Student: The target is Tetratrico peptide repeat group 5 domain-containing protein, with this sequence: MMDGVSNELTPELAATIEAGFARRDRANMKPTIDFFEDLLRQHPGNPYVLYEVGGSYDTDGQEEKALEYYERALPGLTGDTKRRCLLQYGSTLRNLGRLDESLELFAKACQEFPESDALRVFKALTLNAAGRHDKALATLLLVIADRIDTPEIKRYEASIRGNADYLATR

The starting binder is: MTREEKVELAIALVRFVARLDELSRDERLDLVDRVIDLLGAAFASADDRDDDGAGGFTPEEREQMRRAALEAANR

Modelled complex:
């Protein structure tokens, strides 16, 4: 029977996820993995539970397995959880040396979540790992210019943007 | 950019990163360290003739950046 199968993040499921996540121990992820795999059996195909299973494997250092779960989760995720999943997926791709895939993913993620400063900074990490150091620096300089509104930074804004443009286009 | 300007920009950025509410505290502090390394290497590469021969930020500059980030993270 398909009753109880849902793509929703109900308040009850969210509370259960939060409780399980709070008990995680980075030095011993087996209980947390077991918890979220059991929760997935209770909520088959639920993208929010799939995401948590993936994150638990990722924290345990099982990066390839984490990617499998992230891929299964992404089609059903929305909002902030989708942004977090994309961030983790892109970062794990980078850790595995799959740099072109990571760059493509972050480019799309930044388009979907243009206000995410974390995605922009993580994209710069992948640009740097891919040997595109000038573009990585340009990305971070633009974060500074776009987001830091202190008098010290505002004084230099034109110079910062000019350097970023030079680095991005060479 | 002068070395002083590069250090000032790095400090501003790590303070900003240390407060990113999209990330947990541990994630923010790990990201700060990665950003410090990236900026140090990138600034050295982008400005070969003005390189002090350090190839990045000094240990003192890195500690200054980490301290600024910790202060920002604790607010």

Tutor: Every structure and every shift in binding here is a computed prediction, unconfirmed by measurement.

Student: Would ordering A to D at position 46 give me a better predicted binder than I have now?

Tutor: No, an equivalent one. Neither alanine nor aspartate makes steady contact with the target from this spot on the binder's second helix, so the new charge probably has little to act on. The starting design remains the parent sequence.

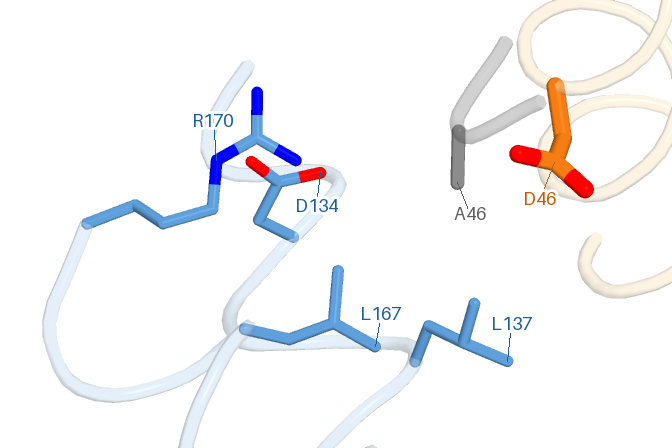
A to D at position 46 near target D134, L137, L167 and R170, with the old side chain gray, the new one orange and target residues blue. Here and below, any dashes link polar atoms that lie close in one sampled model; the text goes by what most predictions agree on, which may be fewer bonds.

Student: Is modelled binding tighter or looser after E to D at position 22?

Tutor: Much looser. From a binder loop, E22 forms a salt bridge with target R83 and hydrogen bonds to S116 and the backbone of D117 and A118. With aspartate, no reliable binding pose emerges. The charge is the same, but a side chain one carbon shorter probably cannot reach all those partners.

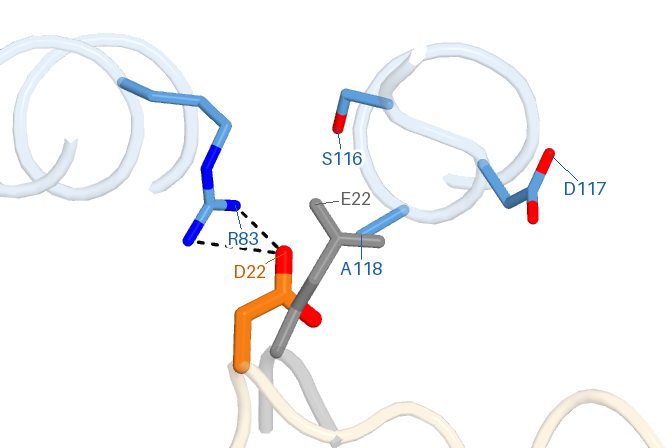
E to D at position 22, with target R83, S116, D117 and A118.

Student: Where does the variant with E to Q at position 5 and L to M at position 20 land relative to the parent sequence?

Tutor: Far above it in the predictions, and it becomes the parent sequence. On the first helix, E5 only grazes target Y156, whereas neutral Q5 rests against it. In the loop, L20 touches target A118, and the longer, flexible methionine reaches D117 too. Either closer fit could help, but the changes come together, so neither can claim the credit.

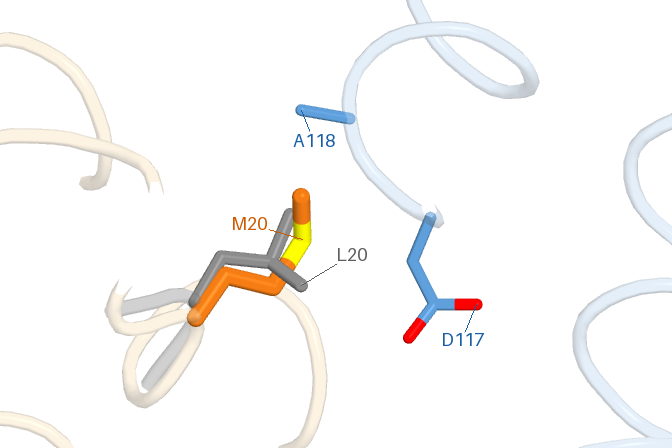
L to M at position 20, with target D117 and A118.

Student: Do M to L at position 1 and L to Y at position 13 push the predicted affinity up or down?

Tutor: Down, a long way. Binder position 1 merely brushes the target, at N163 before and S159 after. L13, on the first helix, sits against target L140 and I144. Tyrosine keeps both, adds V143 and hydrogen bonds to the L140 backbone, but binder L38 loses target A124. The bulky ring may disturb neighbouring packing, though this pair does not isolate its effect.

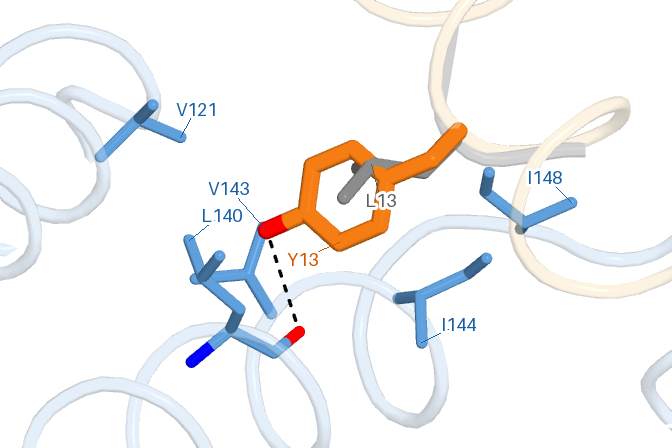
L to Y at position 13, with target L140, V143 and I144.

Student: What consequence do L to P at position 9 and E to Q at position 27 have for modelled binding?

Tutor: It becomes far weaker, with no dependable pose. Binder L9 lies against target I144 and I160, and proline tends to break a helix like the one it occupies. On the second helix, E27 forms a salt bridge with target R84, which uncharged glutamine cannot do. Either change, or both, could be responsible.

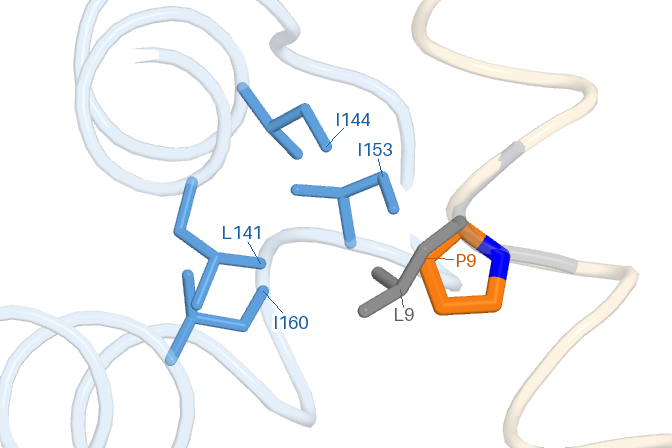
L to P at position 9, overlaid on the parent sequence's pose, with target L141, I144, I153 and I160.

Student: I'm tempted to drop F to Y at position 16 from the panel. Would that mean missing a better predicted binder?

Tutor: No, drop it; computed binding declines sharply. F16, on the first helix, nestles among target D117, V143, R147 and I148. Tyrosine gains a hydrogen bond to D117 but loses V143. Its hydroxyl may draw the ring out of a snug hydrophobic fit, at a cost the new bond does not repay.

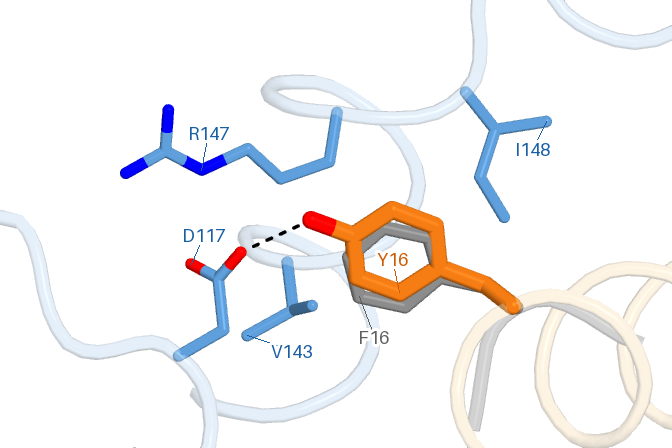
F to Y at position 16, with target D117, V143, R147 and I148.

Student: Would combining L to A at position 23 with A to D at position 46 give me a better binder?

Tutor: No, one predicted to be much worse, without a convincing pose. Binder L23 leans from the loop onto target A118, while A46 only skims D134, L137 and L167. The change at 46 alone made little difference in the starting design, so losing leucine's nonpolar bulk is the likelier cause.

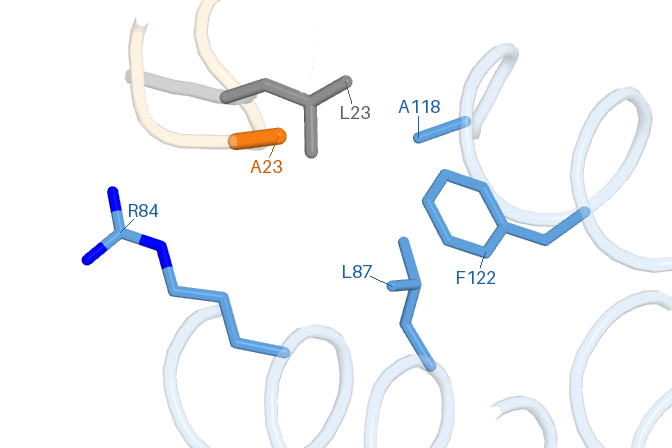
L to A at position 23, with target R84, L87, A118 and F122.

Student: Tighter or looser after L to F at position 31?

Tutor: Far looser, by prediction. L31, on the binder's second helix, fits against target V121, F122 and L125. Phenylalanine is also hydrophobic, yet the variant finds no trustworthy pose. Its rigid ring is probably too large for the space.

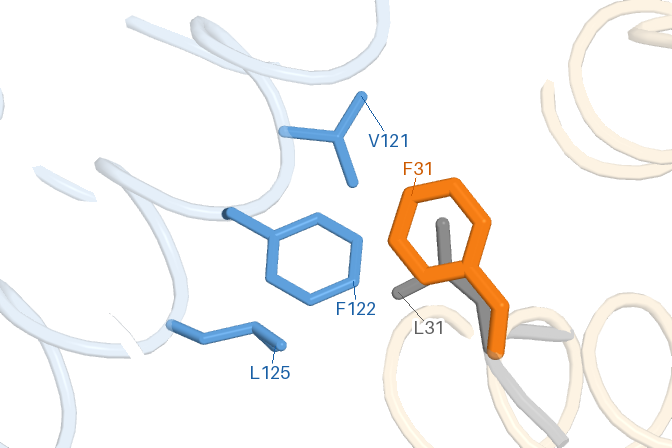
L to F at position 31, overlaid on the parent sequence's pose, with target V121, F122 and L125.

Student: Where does L to N at position 13 land against the parent sequence?

Tutor: Far below it in predicted binding. Asparagine keeps leucine's contact with target I144 but loses L140. The binder shifts, and its A12 leaves target I148. A polar amide seems ill suited to this greasy patch. Together with the tyrosine variant, that suggests a need for a medium-sized nonpolar side chain.

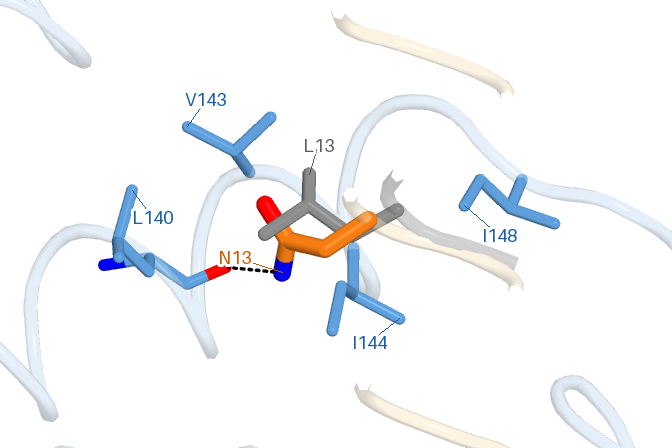
L to N at position 13, with target L140, V143, I144 and I148.

Student: I'd welcome your opinion on whether A to I at position 42 pushes affinity up or down.

Tutor: Steeply down, in the model. A42, on the second helix, touches target L137. Isoleucine adds H133, and binder E22 gains a backbone hydrogen bond with target R83, but binder L38 loses target A124. The contacts don't clearly explain so large a drop; perhaps the branched side chain props the helix away.

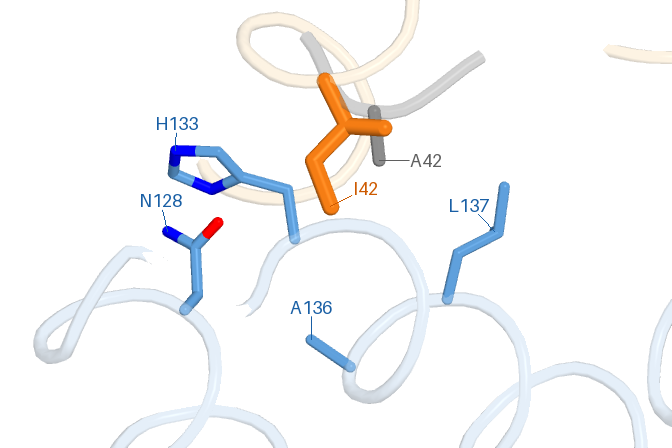
A to I at position 42, with target N128, H133, A136 and L137.

Student: What does F to L at position 16 do to binding?

Tutor: It is predicted to become much weaker, and no credible pose remains. Leucine probably cannot fill the ring's place among target D117, V143, R147 and I148. Given the tyrosine result too, this site appears to favor an aromatic ring with no polar tip.

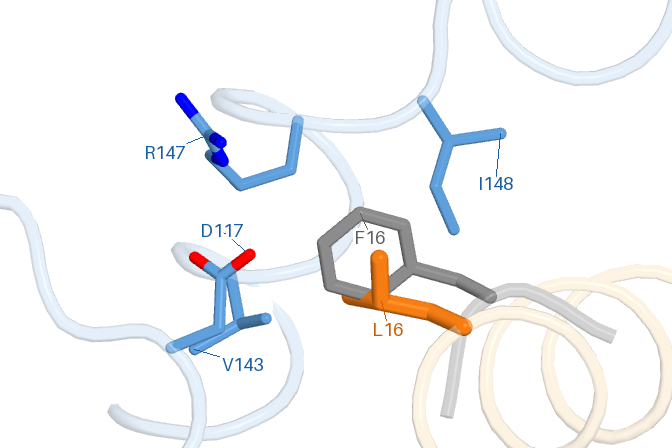
F to L at position 16, with target D117, V143, R147 and I148.

Student: If I leave L to F at position 23 off the panel, do I miss a better binder?

Tutor: No, expected binding falls a long way. Phenylalanine keeps leucine's contact with target A118 and also meets L87 and F122. However, the neighbouring binder residue E22 loses its packing against target R83 and S116, and its hydrogen bond to S116. The ring seems to gain contact by unsettling that polar anchor.

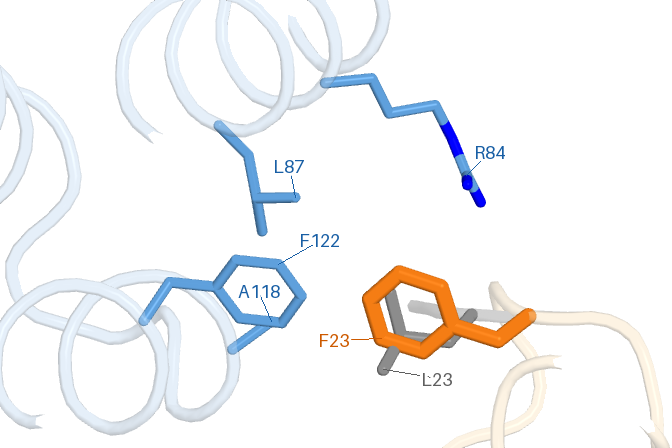
L to F at position 23, with target L87, A118 and F122.

Student: Would ordering L to I at position 38 give me a better binder?

Tutor: No, a far worse one, as predicted. From the second helix, L38 reaches target A124, L125, N128, A136 and L140. Isoleucine loses both alanines. It is the same size but branches nearer the backbone, so it probably cannot reach as deeply into the hollow.

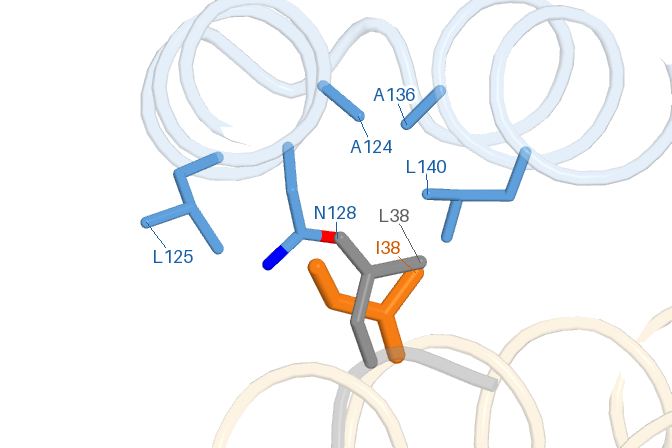
L to I at position 38, with target A124, L125, N128, A136 and L140.

Student: Tighter or looser with F to A at position 16 plus E to S at position 22?

Tutor: Much looser in the prediction, with no reliable pose. Alanine removes the ring that lies against target V143 and I148. Serine lacks glutamate's charge for target R83 and its reach toward S116. Both positions are sensitive to other single changes, but their shares here cannot be separated.

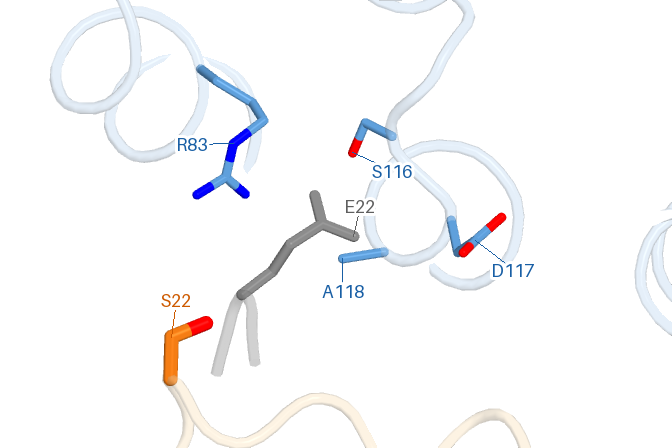
E to S at position 22, overlaid on the parent sequence's pose, with target R83, S116, D117 and A118.

Student: Where does S to R at position 45 land relative to the parent sequence?

Tutor: Above it, with a clear predicted gain, so the change is kept. S45, on the second helix, has no lasting contact with the target, while arginine lies against target H133. Its long side chain plausibly extends the edge of the interface without crowding the core.

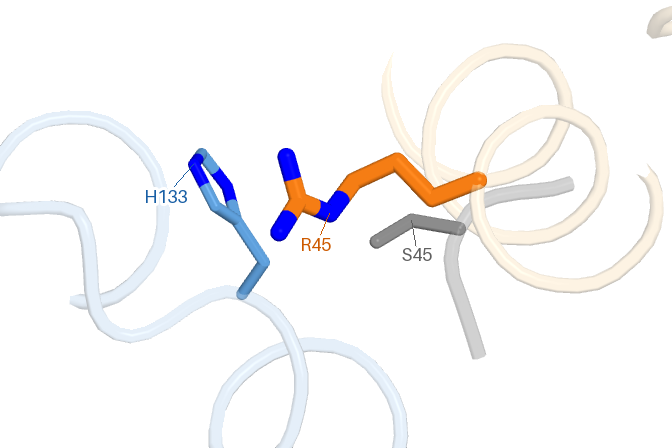
S to R at position 45, with target H133.

Student: Which design is best overall?

Tutor: The one carrying E to Q at position 5, L to M at position 20 and S to R at position 45. It is predicted to bind far better than the start, with a confidently modelled interface. Its sequence is: MTREQKVELAIALVRFVARMDELSRDERLDLVDRVIDLLGAAFARADDRDDDGAGGFTPEEREQMRRAALEAANR

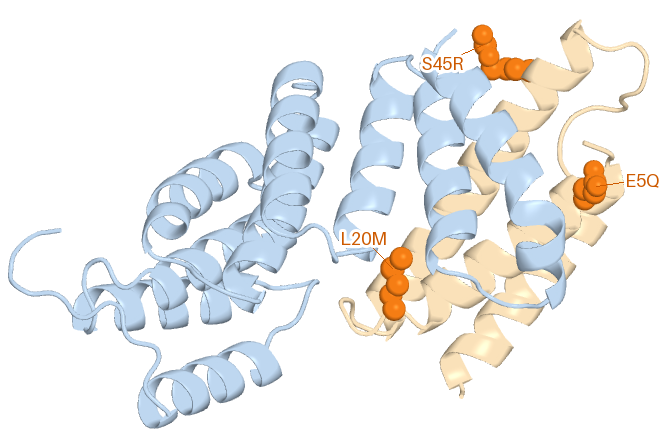
The whole final complex, with the target pale blue, the binder pale orange and side chains that differ from the start as orange spheres.

Student: What does this target want from a binder?

Tutor: The predictions favor closely fitted nonpolar side chains on both binder helices. On the first, that means L9 and L13 against target I144 and its neighbours, and the F16 ring by V143 and I148. On the second, it means L31 against target V121, F122 and L125, L38 reaching A124 and A136, and a small A42 by L137.

In the binder's loop, they favor a full-length glutamate at 22 for target R83, S116 and the adjoining backbone, with leucine beside it at 23. E27 pairs with target R84, though its value is not isolated. The predicted gains come from Q5 and M20 as a pair, and from R45 at the rim.

They disfavor shortening E22, adding polar groups at 13 or 16, enlarging 23, 31 or 42, shrinking 16, changing the branching at 38 and, probably, putting proline in the first helix. An extra contact or hydrogen bond is no promise of better predicted binding when it disturbs the existing fit.